# Tuning a minibinder against a HIT domain-containing protein

The target is a HIT domain-containing protein from an Anaerolineales bacterium.

Target sequence: MKAGLLRRLFRLARTPLAGYLVGLAFTYFSFAIPARRLRETTTLVAFHHPQPSYPVHILIVAKKQLTDVTAVGEADVAFMQDLFAVTGSLVAELGLAPAGYRLISNGGAFQDVKHLHFHLVAGE

Starting binder sequence: QSLRQIISDRFLEILGELDEFAEEVRRENDGGDDDDAEILLAILNEIRNFLLYMAFKFADRPIQ

The two are predicted to dock like this:
Amino acid sequence: MKAGLLRRLFRLARTPLAGYLVGLAFTYFSFAIPARRLRETTTLVAFHHPQPSYPVHILIVAKKQLTDVTAVGEADVAFMQDLFAVTGSLVAELGLAPAGYRLISNGGAFQDVKHLHFHLVAGE
Amino acid sequence: QSLRQIISDRFLEILGELDEFAEEVRRENDGGDDDDAEILLAILNEIRNFLLYMAFKFADRPIQ
Repeated sequence: MKAGLLRRLFRLARTPLAGYLVGLAFTYFSFAIPARRLRETTTLVAFHHPQPSYPVHILIVAKKQLTDVTAVGEADVAFMQDLFAVTGSLVAELGLAPAGYRLISNGGAFQDVKHLHFHLVAGE
Repeated sequence: QSLRQIISDRFLEILGELDEFAEEVRRENDGGDDDDAEILLAILNEIRNFLLYMAFKFADRPIQ
């Protein structure tokens, strides 16, 4: 990125009018995504799958670019903690335990999106 | 590879480019008190969430 362009973008964001437009863009961007974010942490984001295969089908997606679970290492402990905390809170909020749920992560030939994600599914 | 999957893969490529730019912004904002950089990084995070959503929207197999 050219330094002059970056500095120009920074200056635009500081004007009161541009700040208003940025805020409106955030509002529209958040509303324009058909599935609203269910959870977001510094390491992951969770949202309803845009093409659900189950009555409950939630994607929990790593922010770091990791291909699959085999790429997860000691540097990713915060993600591991966030994944289980978010999964637990969603299972509790949506009452999934009595009927059951699955948490699935695919790899290799089973993975169409080569970016680490988990499917939380329920309600056959 | 279907056209849908090609589009999905392209969204992930753009996400990679966005993440490189965001990291550059973070390095230039070392010291952490530039409000403009923080606003820009927040905008980039929203774009990143959108790119992820679109990659899954266009993937051939929803459960994969």

All structures and binding changes described here are computed predictions, unconfirmed by measurement.

## Round 1: Y53I/A59F/R61Y

When introduced into the starting binder, Y53I/A59F/R61Y is predicted to impair binding severely. In the original, second-helix Tyr53 rests against target Pro34, Phe47 and Pro50. In the binder's tail, Ala59 only grazes the target, while Arg61 forms a salt bridge with target Asp112. The variant has no reliable pose, so the damage cannot be traced to one substitution. The starting binder remains the working design.

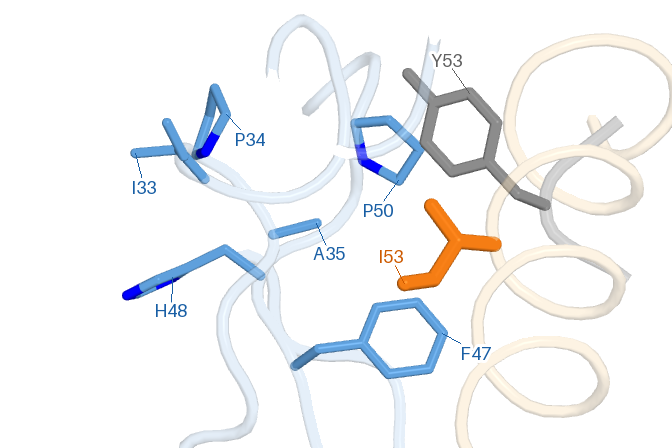
Y53I near target Pro34, Phe47 and Pro50, with the old side chain in gray, the new one in orange and target residues in blue. Only one of the repeated predictions is pictured each time, with dashes for its possible hydrogen bonds; some don't hold up in repeat predictions, and the text doesn't count them.

## Round 2: D36T

Relative to the working design, D36T is likely neutral for binding. Neither aspartate nor threonine makes a lasting target contact from this second-helix position, which may explain why the charge is dispensable. Asp36 stays.

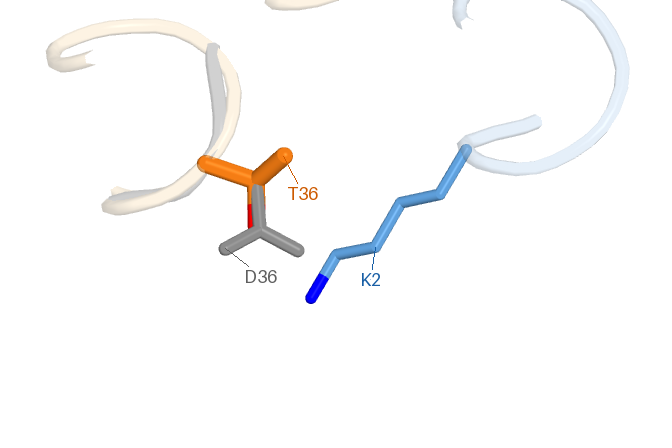
D36T and target Lys2, with the old binder overlaid on the new pose.

## Round 3: D35P/F56Y/I63F

Compared with the working design, D35P/F56Y/I63F weakens the modelled association. Binder position 35 stays clear of the target. Tyr56 keeps the contacts of Phe56 with target Pro50, Leu59, Val61, Val113 and His117, reaches Phe47, and hydrogen-bonds to His117. In the binder's tail, Phe63 keeps the contacts of Ile63 and adds target Ile104.

These gains do not explain the loss. Proline might disturb the helix, or the larger side chains might crowd their sites, but no cause is isolated. All three are dropped.

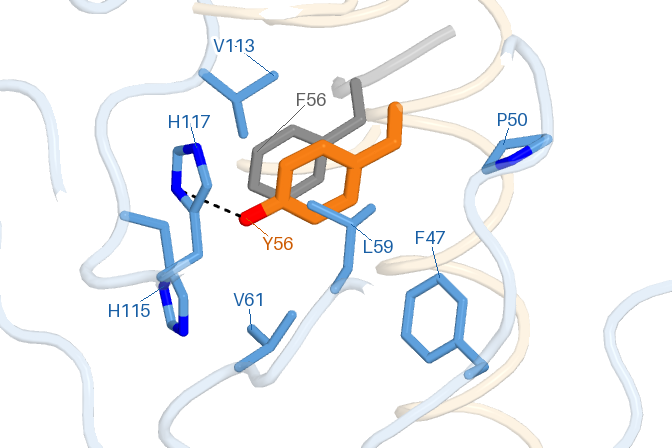
F56Y among target Phe47, Pro50, Leu59, Val61, Val113 and His117.

## Round 4: E24M/F50H/F56L

Introducing E24M/F50H/F56L is expected to lower binding sharply. The substitutions remove first-helix Glu24, which hydrogen-bonds to the backbone of target Met1, make the ring beside target Phe29 more polar, and shrink binder Phe56. No dependable pose emerges, and the individual effects cannot be separated. The working design is unchanged.

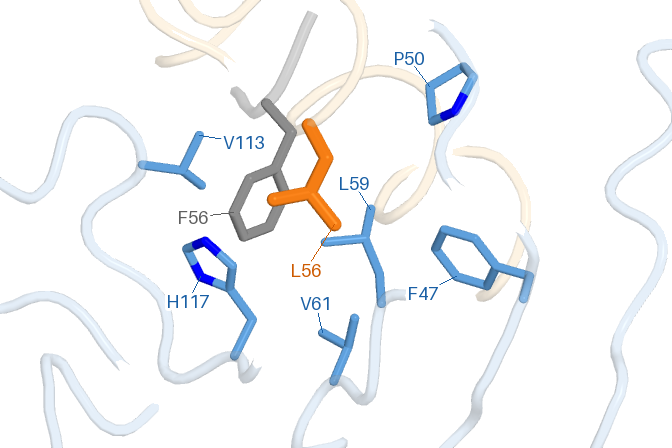
F56L with target Pro50, Leu59, Val61, Val113 and His117.

## Round 5: L52H

The predicted affinity with L52H is compromised. Leu52, on the binder's second helix, lies against target Val61 and His115. Histidine keeps both neighbours and adds a hydrogen bond to His115. That bond may not repay the cost of taking a polar ring out of water and placing it against valine. Leu52 is retained.

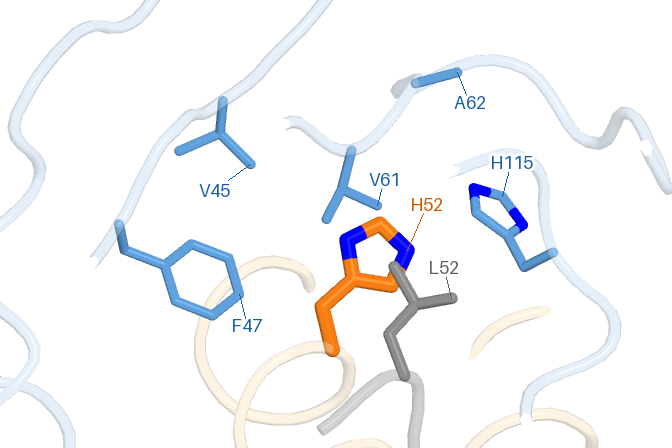
L52H beside target Val61 and His115.

## Round 6: D36N

The bottom line on D36N is that predicted binding is essentially unaffected. Unlike aspartate, the binder's Asn36 hydrogen-bonds to the backbone of target Ala13, Arg14 and Thr15, and further contacts appear elsewhere. Exposed hydrogen bonds often just replace bonds to water, which could explain the lack of benefit. The substitution is not kept.

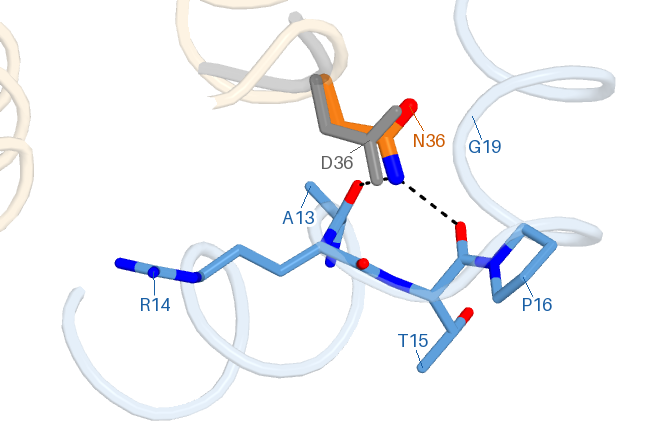
D36N near target Ala13, Arg14 and Thr15, with the old binder overlaid on the new pose.

## Round 7: D36E

When introduced into this binder, D36E has no appreciable effect on computed binding. The longer acid still finds no stable partner on the target. With threonine, asparagine and glutamate all tolerated, this position appears to contribute little, and Asp36 remains.

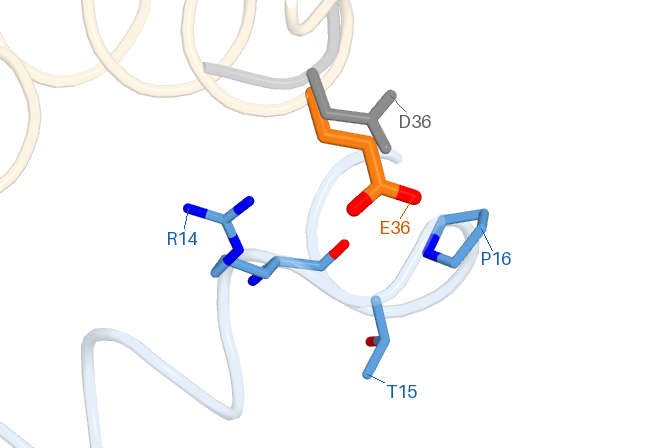
D36E and target Arg14, Thr15 and Pro16, with the old binder overlaid on the new pose.

## Round 8: A59T

A59T is likely neutral for binding relative to the working design. Binder Ala59 brushes target Gln51, Asp112 and Val113. Threonine settles against Val113 and hydrogen-bonds through its backbone to Gln51. There seems to be room for a slightly larger residue but little reward, so alanine stays.

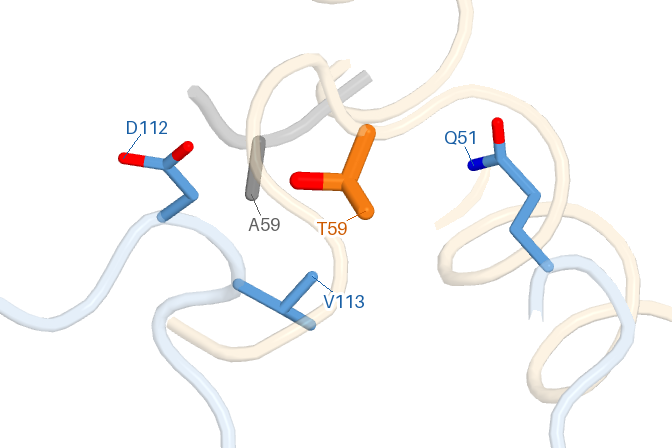
A59T near target Gln51, Asp112 and Val113.

## Round 9: E24R

Relative to the working design, E24R strengthens the predicted association. Binder Glu24 contacts target Met1, whereas Arg24 lies against target Arg14. Elsewhere, binder Phe21 gains contact with target Ala13, binder Leu40 with target Leu9, and binder Asn45 hydrogen-bonds to target Lys63.

Charge alone would argue against pairing two arginines, although their flat ends can stack. The benefit may instead come from the wider adjustment of contacts. E24R enters the working design.

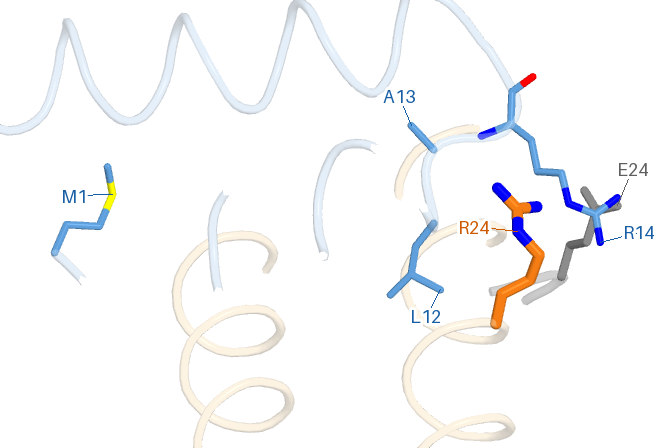
E24R with target Met1, Leu12, Ala13 and Arg14.

## Round 10: F21Y

Introducing F21Y is expected to leave binding intact. First-helix Phe21 touches target Leu9, Leu12 and Ala13. Tyrosine keeps the Leu12 contact and hydrogen-bonds to the backbone of target Arg8, while the binder's Arg24 contact and its Asn45 bond to target Lys63 disappear. Gains and losses may cancel, and Phe21 is kept.

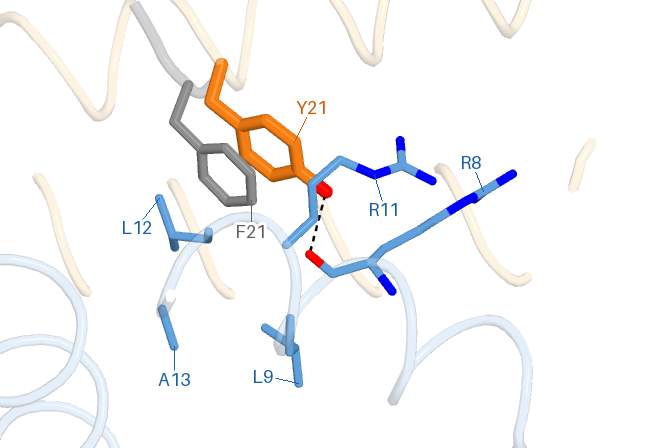
F21Y beside target Arg8, Leu9, Leu12 and Ala13.

## Round 11: N45D

Modelled affinity is compromised by N45D. Second-helix Asn45 hydrogen-bonds to both target Glu40 and Lys63, as suits an amide that can donate and accept. Aspartate loses these bonds and puts a negative charge near Glu40, a plausible source of repulsion. Asn45 stays.

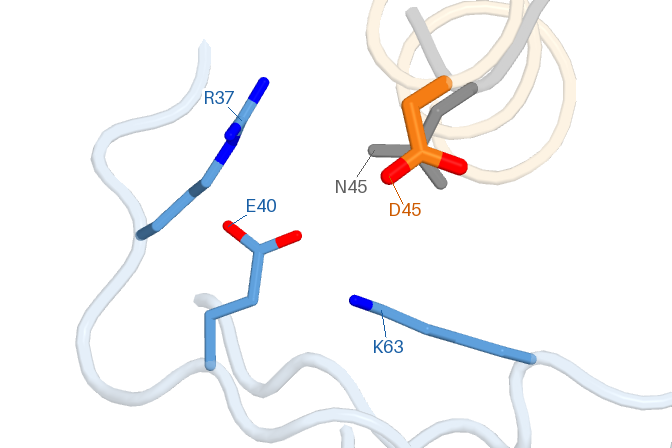
N45D near target Arg37, Glu40 and Lys63.

## Round 12: F56V

The verdict on F56V is much poorer predicted binding. Binder Phe56 sits among target Pro50, Leu59, Val61, Val113 and His117, whereas valine only skims Leu59 and Val113. Binder Arg4, Ile14 and Arg24 also lose contacts. Valine is hydrophobic but apparently too short to fill this pocket, so Phe56 is retained.

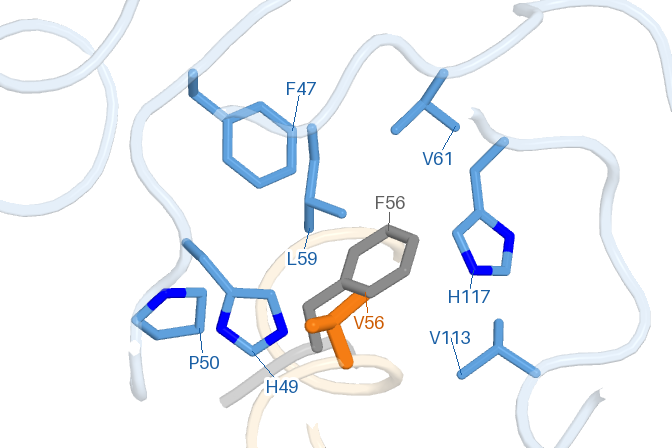
F56V among target Pro50, Leu59, Val61, Val113 and His117.

## Round 13: N49F

When introduced into this binder, N49F improves predicted binding. Second-helix Asn49 hydrogen-bonds to target Glu40. Phenylalanine gives that up to nestle against target Ala35, Arg37, Val45 and Phe47. Covering this largely nonpolar patch probably outweighs both the lost bond and the contacts that binder Ile14 and Tyr53 lose with target Leu21 and Pro34, respectively. N49F joins E24R in the working design.

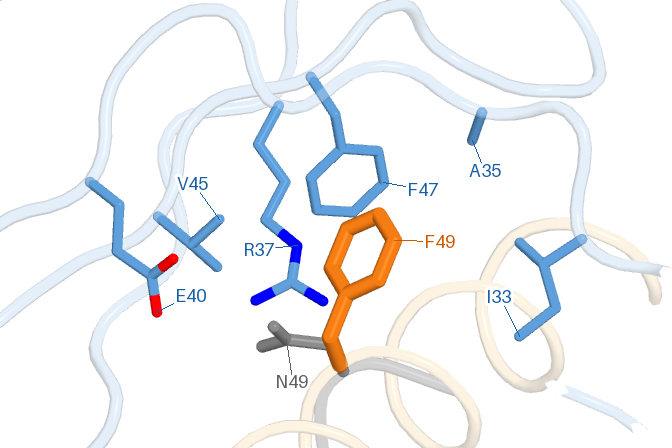
N49F with target Ala35, Arg37, Glu40, Val45 and Phe47.

## Round 14: F56Q

Relative to the working design, F56Q is likely highly detrimental to binding. The variant cannot be placed on the target with confidence. Glutamine is longer than valine, but its polar amide would be a poor match for target Pro50, Leu59, Val61 and Val113. The pocket seems to need both bulk and nonpolar character, and binder Phe56 stays.

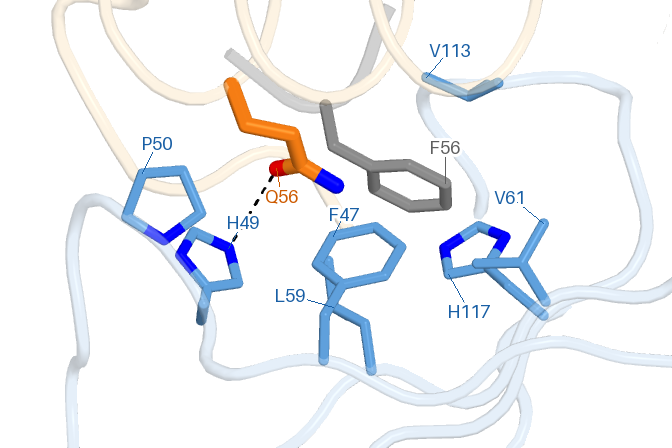
F56Q with target Pro50, Leu59, Val61, Val113 and His117.

## Round 15: F58M

Against the working design, F58M does not noticeably alter the computed association. At this position near the end of the binder's second helix, both residues merely graze target Gln51. Unlike nearby Phe56, this ring seems to do little at the interface. The substitution is not adopted.

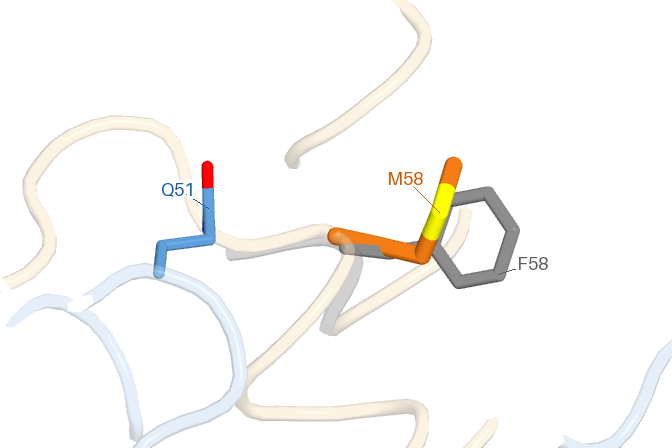
F58M beside target Gln51.

## Round 16: R48E

Introducing R48E should, by prediction, leave binding intact. Second-helix Arg48 leans against target Lys63 despite their like charges. Glutamate might seem a natural partner for the lysine, but it makes no persistent target contact, and binder Asp19 loses its hydrogen bond to target Gln65. Reversing the charge yields no salt bridge here, and Arg48 remains.

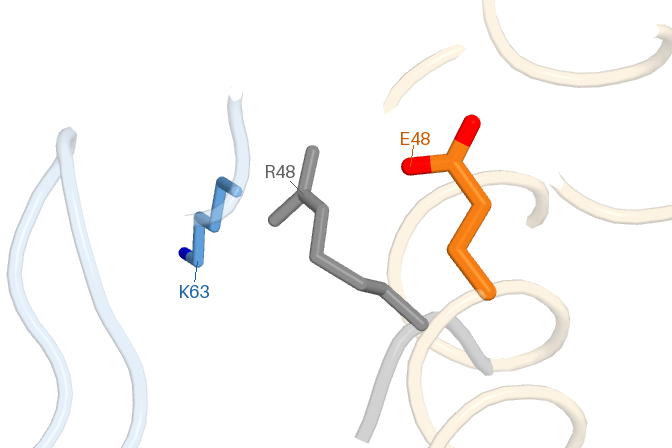
R48E near target Lys63.

## Round 17: P62N

Predicted affinity is essentially unaltered by P62N. In the binder's tail, both residues touch target Gln51 and hydrogen-bond through their backbone to target His49. Asparagine adds a bond to the Gln51 backbone, and binder Glu28 and Asp36 gain contacts, but binder Arg4, Phe56 and Lys57 lose their bonds to Gln51. The exchange appears even, so Pro62 stays.

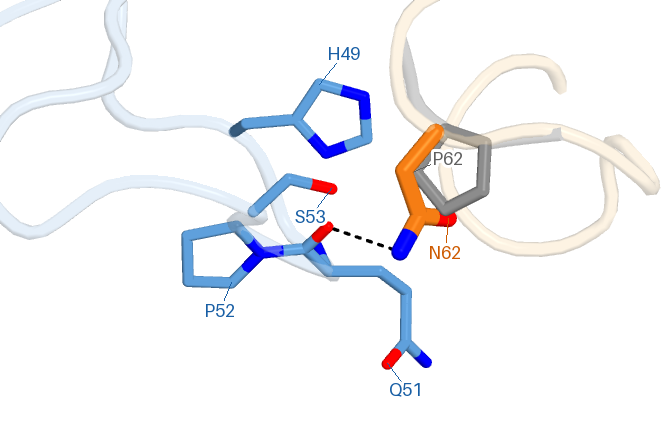
P62N beside target His49 and Gln51.

## Round 18: I39M

The bottom line on I39M is no real change in expected binding. Second-helix Ile39 touches target Leu5, while methionine holds no consistent contact. The Leu5 interaction therefore seems peripheral. Ile39 is kept.

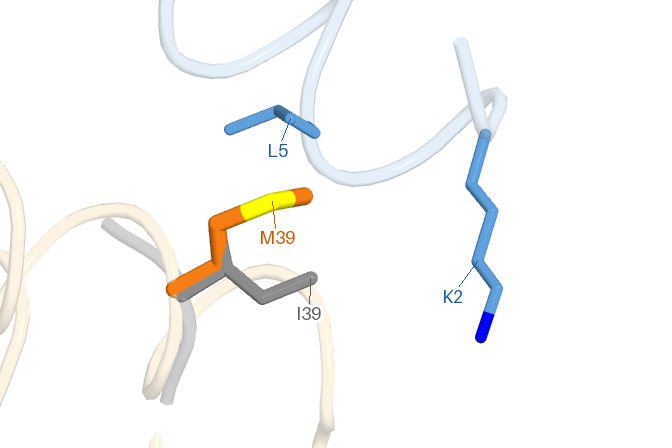
I39M near target Lys2 and Leu5.

## Round 19: I47V/K57Y/Q64G

When introduced together, I47V/K57Y/Q64G improves modelled binding. Binder Ile47 touches target Phe26, whereas Val47 meets target Ala25. Binder Tyr57 keeps the contact of Lys57 with target Pro50 and lies against Gln51, though several hydrogen bonds to Gln51 are lost.

At the binder's C-terminus, Gln64 contacts target Phe110, Gln111, Asp112 and His117. Gly64 instead makes a backbone-to-backbone hydrogen bond with Asp112, and binder Arg61 now engages Phe110. Removing the side chain may let the tail settle differently, but no single substitution can be credited. All three are carried forward.

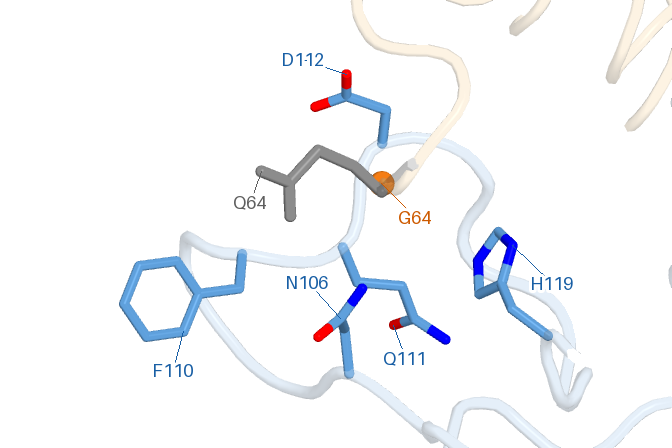
Q64G with target Phe110, Gln111 and Asp112.

## The final design

The best design overall carries E24R/I47V/N49F/K57Y/Q64G. It is predicted to bind far better than the starting binder, and its interface is modelled with confidence.

Final binder sequence: QSLRQIISDRFLEILGELDEFAERVRRENDGGDDDDAEILLAILNEVRFFLLYMAFYFADRPIG

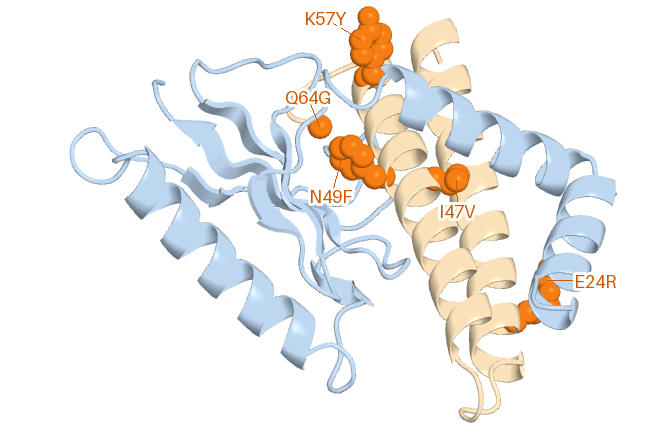
The final complex, with the target in pale blue, the binder in pale orange and side chains that differ from the start as orange spheres.

## What this target wants from a binder

The predictions favor a hydrophobic face on the binder's second helix. Position 56 is best served by phenylalanine, in the pocket formed by target Pro50, Leu59, Val61, Val113 and His117. Position 49 favors an aromatic ring against target Val45 and Phe47, and position 52 prefers leucine to histidine beside target Val61. Next to this face, position 45 favors a neutral amide linking target Glu40 and Lys63.

The final model also relies on binder Tyr53 against target Phe47 and Pro50, binder Arg61 pairing with target Asp112, and binder Ile63 against target Tyr54 and His119. These positions were never varied alone, so their individual importance is less certain. Likewise, Val47, Tyr57 and Gly64 are supported only as a set. Arginine is favored over glutamate at binder position 24, though the reason is unclear.

The predictions argue against a small or polar residue at binder position 56, a polar ring at 52 and a negative charge at 45. Binder positions 21, 36, 39, 48, 58, 59 and 62 tolerate the single substitutions tried without predicted gain. Added hydrogen bonds alone are a poor guide here: the most readily explained gain comes from matching a nonpolar side chain to a nonpolar patch of the target.